The target is a bacterial Bro-N domain-containing protein, or possibly one domain of it: MMKRDLIVFEHERFELTGYDVWMTAGEIASLLGVTIMKVRCIINRMRSQLAVNLDLISKYDLLESGYKDELYNLECVIAISYHVHTGLASEFRRWICDRVTRRKERAMIVYL

The starting minibinder is: MEEKLEELLEKYFDALDDEDFDEDESTDEEIEELIELLENFSEEFGDLLLEALQILNPEESAEAIKIYNSAFEGFEEKFNKKMSKKLKKKAKQ

Co-folded model of the target and the binder:
Amino acid sequence: MMKRDLIVFEHERFELTGYDVWMTAGEIASLLGVTIMKVRCIINRMRSQLAVNLDLISKYDLLESGYKDELYNLECVIAISYHVHTGLASEFRRWICDRVTRRKERAMIVYL
Amino acid sequence: MEEKLEELLEKYFDALDDEDFDEDESTDEEIEELIELLENFSEEFGDLLLEALQILNPEESAEAIKIYNSAFEGFEEKFNKKMSKKLKKKAKQ
């Protein structure tokens, strides 16, 4: 079973469980307040770009549910957040920038 | 990377400014074009940011995220002002 960290929006705030962020499309959709199909559409468009290598930022692995699914790393989640124009996405982008500004937190966010 | 971001911003800020010069379009067409402009900008912007983050070390990536986000918010603010004007115009019809 794979150990992985997530970003979630609970209790009116964003929370990070650790450094090793890997999220499914469904988890990203919940985070940003959009449908899973919107997230999958964004990912498919990004995958078609020659300058972006999703193989370096995604992996296919076994979840605690017992099903395999594609997982996307933190930088992919951050990039996806700019494709989405919900209030949650705006708040997420602000939260990321705040954490990135703090020196002791930088390695956690961009550790890839 | 910096050059690519500057080119992207120039392209889309110019495009956003040009929306007010097309006298031949209905309000519905103007709104539709503005939405498409945001979608196209967001797609190119997100791809460019991801490309940058794949190459940069953690310190450079932190700085890039701040710079990119500031640029995105600037575009978003201008877009929202123009969209608000067009929606008010439509409501009067």

All structures and mutation effects here are computed predictions, not measurements.

## Step 1: positions 61 and 66

Is it worth changing the binder's Ser61 to Lys and Lys66 to Ile? Probably, yes: a gain in binding is predicted. Both lie in the third helix and start with little target contact. Lys61 now forms a salt bridge with the target's Glu75, and Ile66 gives the target's Val100 a nonpolar partner. Either could account for the gain, and both enter the current lead.

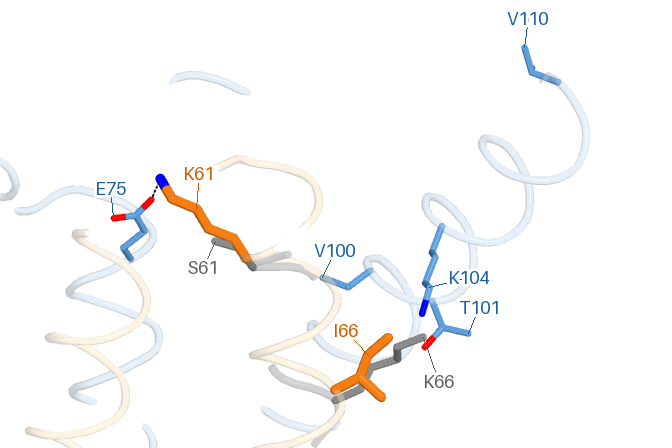
Ser61 to Lys and Lys66 to Ile with the target's Glu75 and Val100, showing old side chains in gray, new ones in orange and target residues in blue. Only one of the repeated predictions is pictured each time, with dashes for its possible hydrogen bonds; the text follows the consensus of the predictions, so the two can differ.

## Step 2: positions 46 and 50

With Gly46 to Pro and Leu50 to Val in the binder's second helix, is predicted binding stronger or weaker? Much weaker. Leu50 nestles among the target's Met46, Val52, Ile57, Glu75 and Ala79, a patch the shorter valine only grazes. Pro46 makes more contact than glycine with the target's Ala79, Tyr82 and His83, but proline tends to distort helices. Either mutation could be responsible.

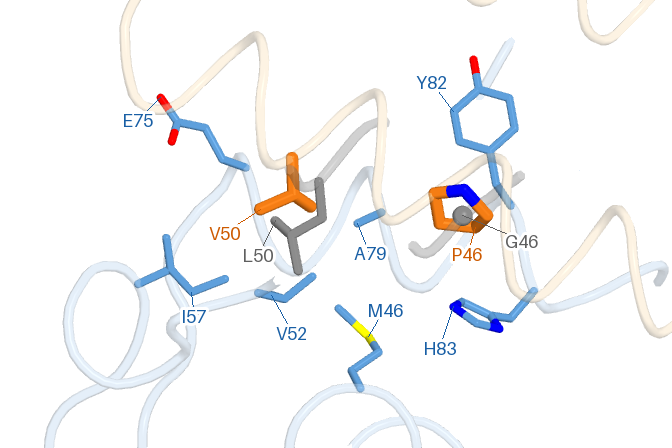
Gly46 to Pro and Leu50 to Val with the target's Met46, Val52, Ile57, Ala79 and Tyr82.

## Step 3: positions 43 and 72

Can a binder with Glu43 to Asp and Phe72 to Pro out-bind the current lead? No, it is predicted to fall far short. Glu43 normally pairs with the target's Arg45, while Phe72 rests against the target's Tyr82 and Arg93. The variant cannot be placed reliably, so any explanation is tentative: aspartate has less reach, and proline removes a ring while probably disrupting the third helix.

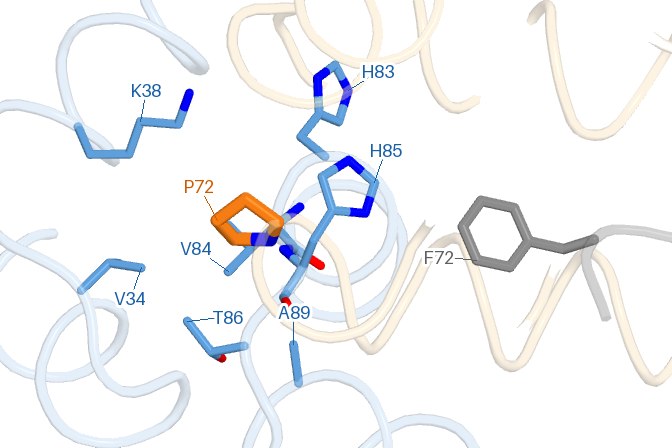
Phe72 to Pro, overlaid on the earlier design's pose, with the target's His83, Val84 and His85.

## Step 4: position 46

Would Gly46 to Glu be worthwhile for the binder? Probably not; binding is predicted to fall. Where glycine makes little contact, glutamate forms a salt bridge with the target's Arg45, hydrogen-bonds to its His83 and touches its Met46 and Ala79. However, the binder's Glu43 loses its own bridge to that arginine. The glutamates may compete, or the site may favor a small residue.

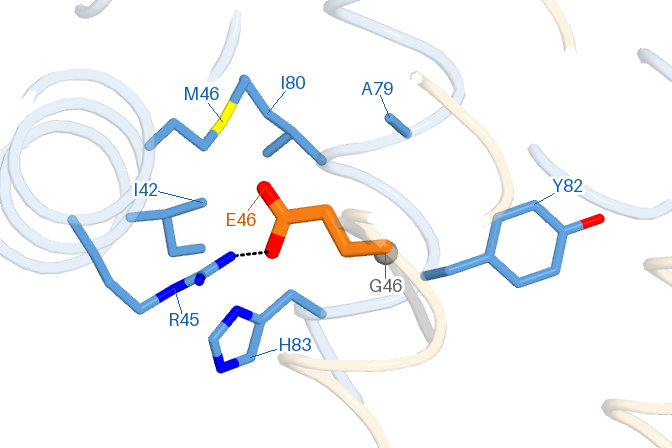
Gly46 to Glu with the target's Arg45, Met46, Ala79 and His83.

## Step 5: position 72

Does changing the binder's Phe72 to Leu make predicted binding stronger or weaker? Much weaker. Leucine still meets the target's Tyr82 and Arg93, so its partners alone do not explain the drop. A flat aromatic ring may fit there better. Farther away, the binder's Gln54 also loses its hold on the target's Asn53 and Ile57.

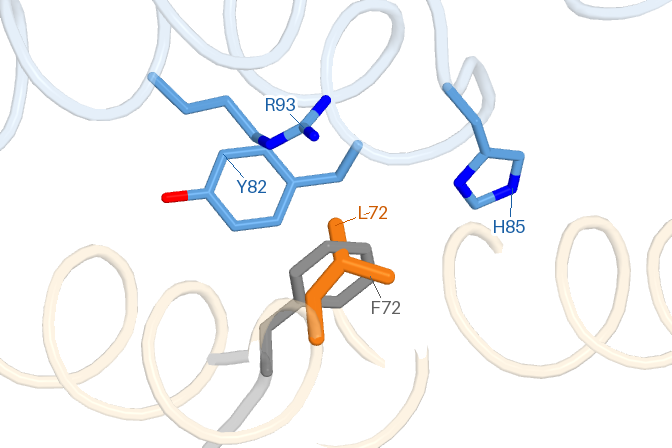
Phe72 to Leu with the target's Tyr82, His85 and Arg93.

## Step 6: positions 42 and 69

Can the binder beat the current lead with Ser42 to Lys and Asn69 to His? No, its predicted binding is far weaker. Ser42 hydrogen-bonds to the target's His85, whereas lysine simply lies against the target's His83. His69 keeps asparagine's hydrogen bond to the target's Tyr82 and contact with Cys97, but leans on the target's Arg93 instead of that tyrosine. Either larger side chain may fit poorly.

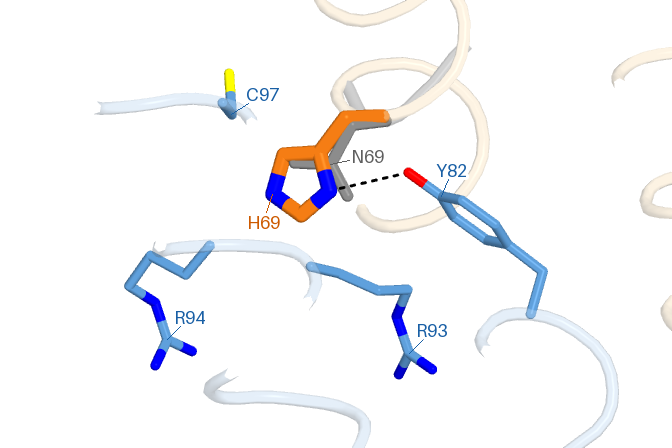
Asn69 to His with the target's Tyr82, Arg93 and Cys97.

## Step 7: position 69

Is the binder's Asn69 to Leu worth making? Probably, yes: binding is predicted to improve. Leucine gives up the hydrogen bond to the target's Tyr82 but stays against that ring and the target's Cys97, suggesting that this spot values nonpolar contact more. The binder's Ser42 also switches its hydrogen bond from the target's His85 to the Tyr82 backbone. Leu69 joins the current lead.

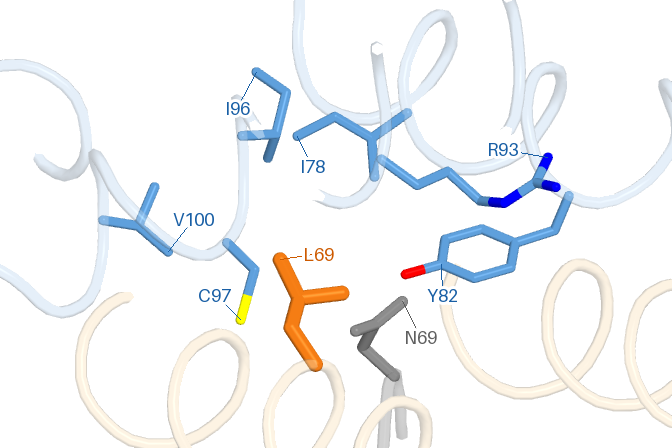
Asn69 to Leu with the target's Ile78, Tyr82, Ile96 and Cys97.

## Step 8: positions 45 and 47

Stronger or weaker: what is predicted for Phe45 to Leu with Asp47 to Asn in the binder? Stronger. Leu45 takes over phenylalanine's contact with the target's Tyr82. Asn47 keeps aspartate's contact with the target's Leu50 and hydrogen bond to His83, and adds a bond to the target's Gln49, plausibly because an amide can both donate and accept. The credit cannot be divided, and both mutations enter the current lead.

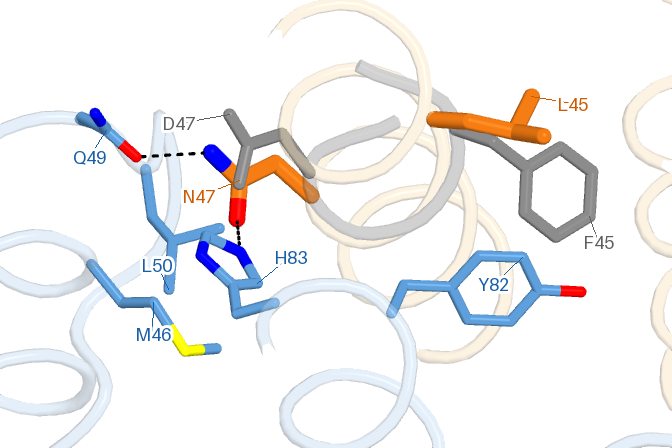
Phe45 to Leu and Asp47 to Asn with the target's Gln49, Leu50, Tyr82 and His83.

## Step 9: positions 68 and 72

Can a binder carrying Tyr68 to Ala and Phe72 to Tyr outdo the current lead? No, it falls far short in the prediction, with no dependable bound arrangement. In the current lead, Phe72 rests on the target's Tyr82, which Tyr68 only brushes. This step alone cannot separate the loss of one ring from the addition of a hydroxyl to the other.

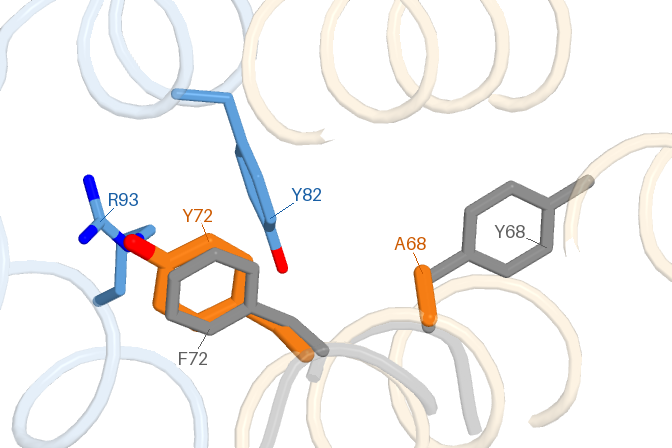
Tyr68 to Ala and Phe72 to Tyr, overlaid on the earlier design's pose, with the target's Tyr82 and Arg93.

## Step 10: positions 50 and 54

Are Leu50 to Ala and Gln54 to Met worthwhile for the binder? Probably not; predicted binding falls sharply. Alanine still touches the target's Leu50 but loses its Ile57, Glu75 and Ala79. Methionine adds contact with the target's Leu54 but cannot keep glutamine's hydrogen bond to Glu75. As in step 2, shortening binder position 50 accompanies a large loss, though neither step isolates it.

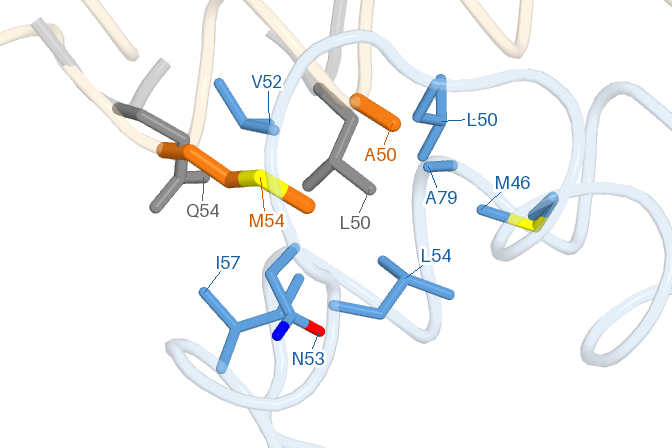
Leu50 to Ala and Gln54 to Met with the target's Leu50, Val52, Leu54, Ile57 and Ala79.

## Step 11: positions 43 and 66

Do Glu43 to Tyr and Ile66 to Val leave the binder's predicted grip stronger or weaker? Weaker. Tyrosine hydrogen-bonds to the target's Gln49 and Arg45 backbone, but gives up the salt bridge to Arg45 and the bond to the target's His85. Valine keeps the target's Cys97 while losing its Val100 and Thr101. The lost charge, the shorter reach or both may matter.

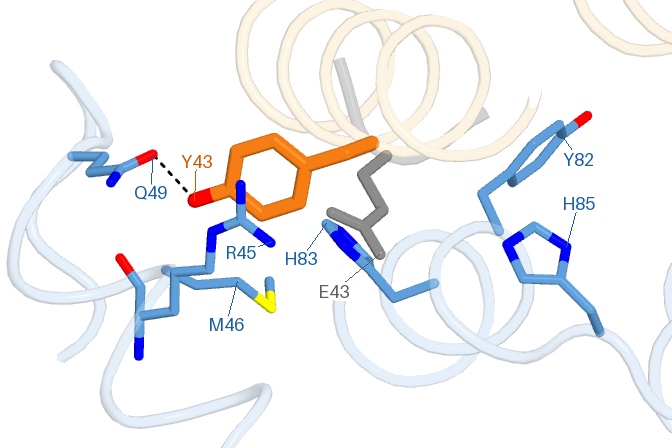
Glu43 to Tyr with the target's Arg45, Gln49, His83 and His85.

## Step 12: position 45

Can the binder surpass the current lead with Leu45 to Ala? No, predicted binding is far weaker, and the complex becomes uncertain. Both phenylalanine and leucine at this position reach the target's Tyr82. Alanine is probably too small to cover that ring or to support the binder's own fold.

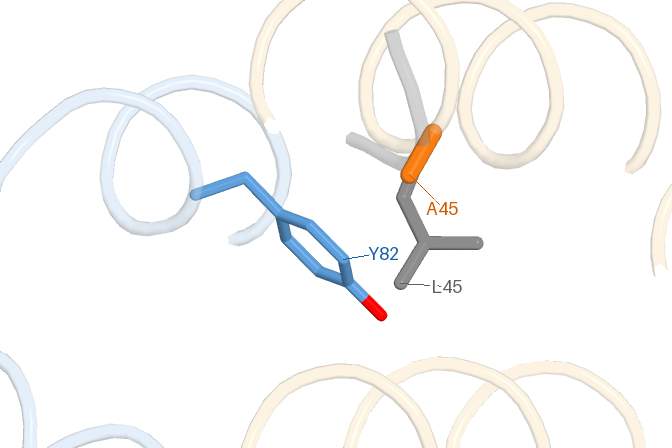
Leu45 to Ala with the target's Tyr82.

## Step 13: positions 49 and 66

Is it worth giving the binder Leu49 to Gln and Ile66 to Gly? Probably not; a loss of binding is expected. Glutamine hydrogen-bonds to the target's Tyr82, which leucine only skims. Glycine, however, gives up most of isoleucine's contact with the target's Cys97, Val100 and Thr101, and may loosen the helix. This fits a preference for bulk at position 66, although Gln49 could share the blame.

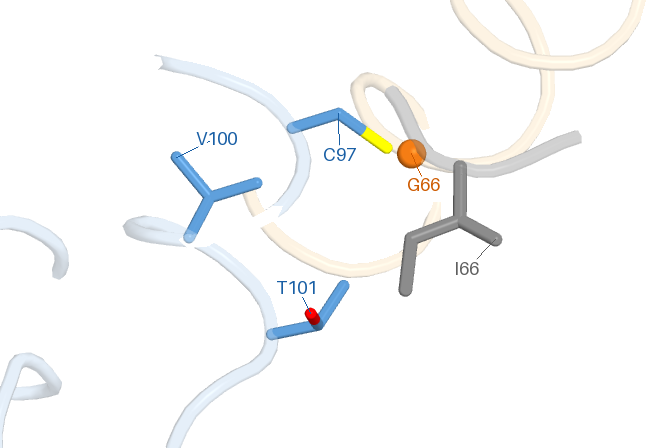
Ile66 to Gly with the target's Cys97, Val100 and Thr101.

## Step 14: position 72

With only Phe72 to Tyr, is the binder predicted to be stronger or weaker? Neither; about equal, so Phe72 stays. Tyrosine touches the target's Tyr82 more lightly, but preserves the aromatic ring that leucine lacks. This points to Tyr68 to Ala, alone or in combination, as the trouble in step 9. The binder's Tyr68 may support its fold.

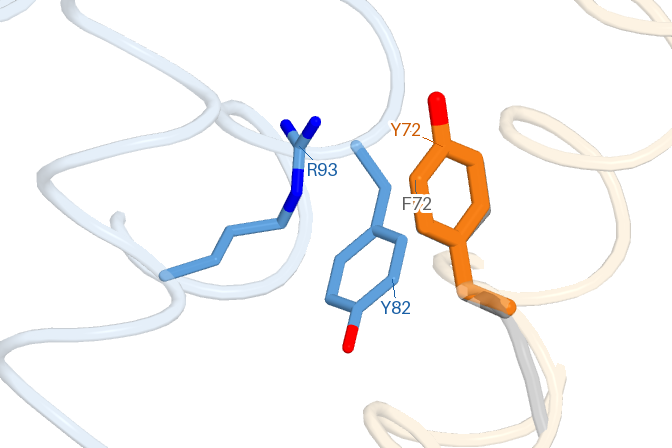
Phe72 to Tyr with the target's Tyr82 and Arg93.

## Step 15: positions 51 and 54

Can Glu51 to Asp with Gln54 to Glu lift the binder above the current lead? No, it is predicted to fall far below, with no reliable placement. Glu51 lies along the target's Leu50–Val52 loop and hydrogen-bonds to its Ala51 backbone, which aspartate may not reach. Gln54 hydrogen-bonds to the target's Glu75, which could repel a glutamate.

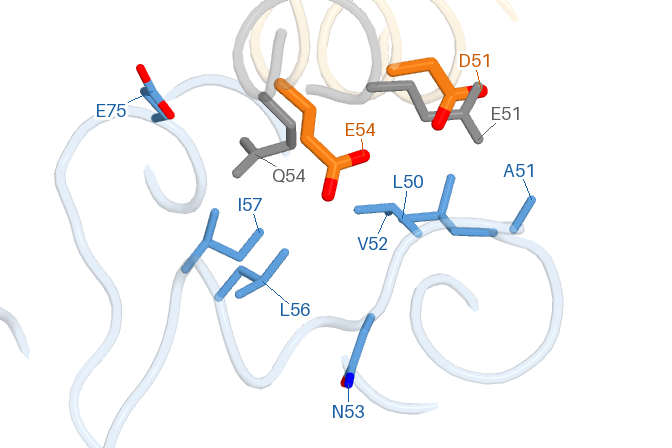
Glu51 to Asp and Gln54 to Glu with the target's Leu50, Ala51, Val52 and Glu75.

## Step 16: positions 43 and 72

Would the binder benefit from Glu43 to Thr and Phe72 to Gln? Probably not; a large drop in binding is predicted. The binder shifts on the target, and neither new residue holds a stable contact. Glutamate's links to the target's Arg45, His83 and His85 disappear, as does the ring against the target's Tyr82. Either loss could unseat it.

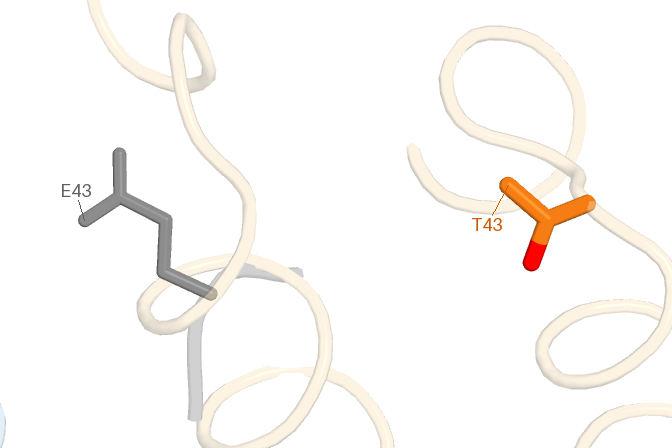
Glu43 to Thr, with the old binder overlaid on the new pose and no target residue near enough to draw.

## Step 17: positions 39 and 42

Is predicted binding stronger or weaker with the binder's Glu39 to Val and Ser42 to Met? Neither; about equal, so neither is kept. Valine touches the target's His85 as glutamate does. Methionine trades serine's hydrogen bond to the target's Tyr82 backbone for contact with that histidine. The binder's Glu63 also gains a salt bridge to the target's Lys104, so gains and losses may cancel.

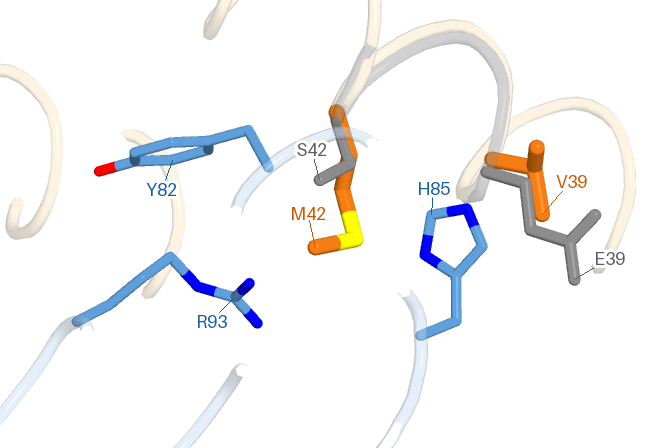
Glu39 to Val and Ser42 to Met with the target's Tyr82, His85 and Arg93.

## Step 18: positions 42 and 63

Can a binder with Ser42 to Tyr and Glu63 to Tyr out-bind the current lead? No, it is predicted to fall far short and has no trustworthy bound structure. A rigid ring at position 42 may crowd the target's Tyr82 and His85, where flexible methionine is accommodated. Glu63 only brushes the target's Lys104, but its replacement could also contribute.

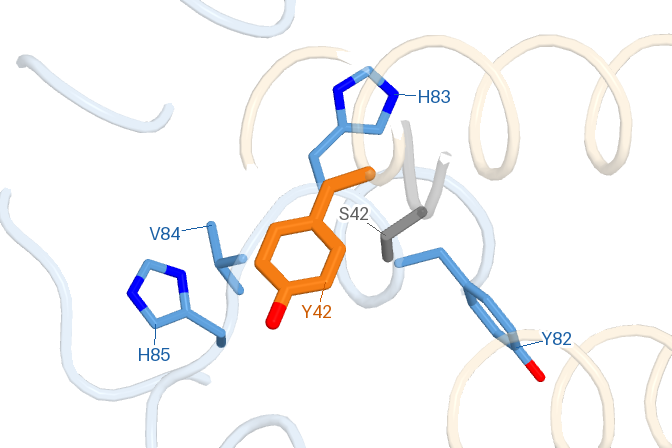
Ser42 to Tyr with the target's Tyr82, His83, Val84 and His85.

## What the predictions favor

Which design comes out best? The one from step 8, carrying Phe45 to Leu, Asp47 to Asn, Ser61 to Lys, Lys66 to Ile and Asn69 to Leu. It has a confidently modelled interface and is predicted to bind far better than the start.

Its sequence is: MEEKLEELLEKYFDALDDEDFDEDESTDEEIEELIELLENFSEELGNLLLEALQILNPEEKAEAIIIYLSAFEGFEEKFNKKMSKKLKKKAKQ

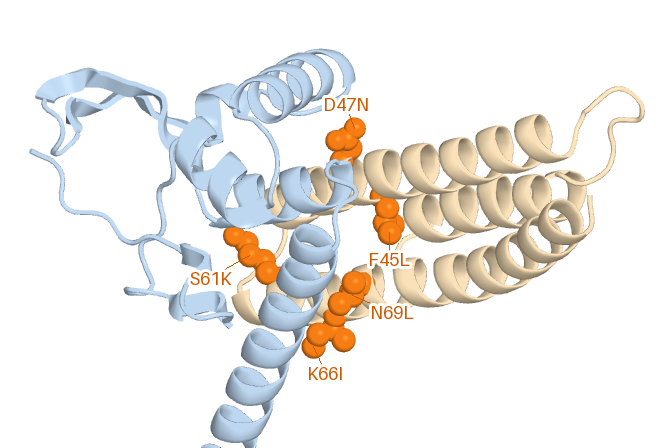
The final complex, with the target in pale blue, the binder in pale orange and side chains that differ from the start as orange spheres.

What does this target want from a binder? The predictions favor nonpolar cover from the second and third helices. Around the target's Tyr82, that means leucine or phenylalanine at binder position 45 and an aromatic ring at 72. The binder's Leu69 and Ile66 cover the target's Cys97 and Val100, while its Leu50 fills the patch by the target's Ile57 and Ala79.

Polar partners complete the favored interface, though most change only in paired mutations. The binder's Glu43 meets the target's Arg45, its Asn47 meets the target's Gln49 and His83, and its Glu51 meets the target's Ala51 backbone. The binder's Gln54 and Lys61 both engage the target's Glu75.

What should be avoided? The clearest predicted losses come from alanine at binder position 45, glutamate at 46 and leucine at 72. Paired mutations also argue against shrinking positions 50, 66 or 68, placing proline in these helices, putting lysine or tyrosine at 42, and bringing negative charge near the target's Glu75.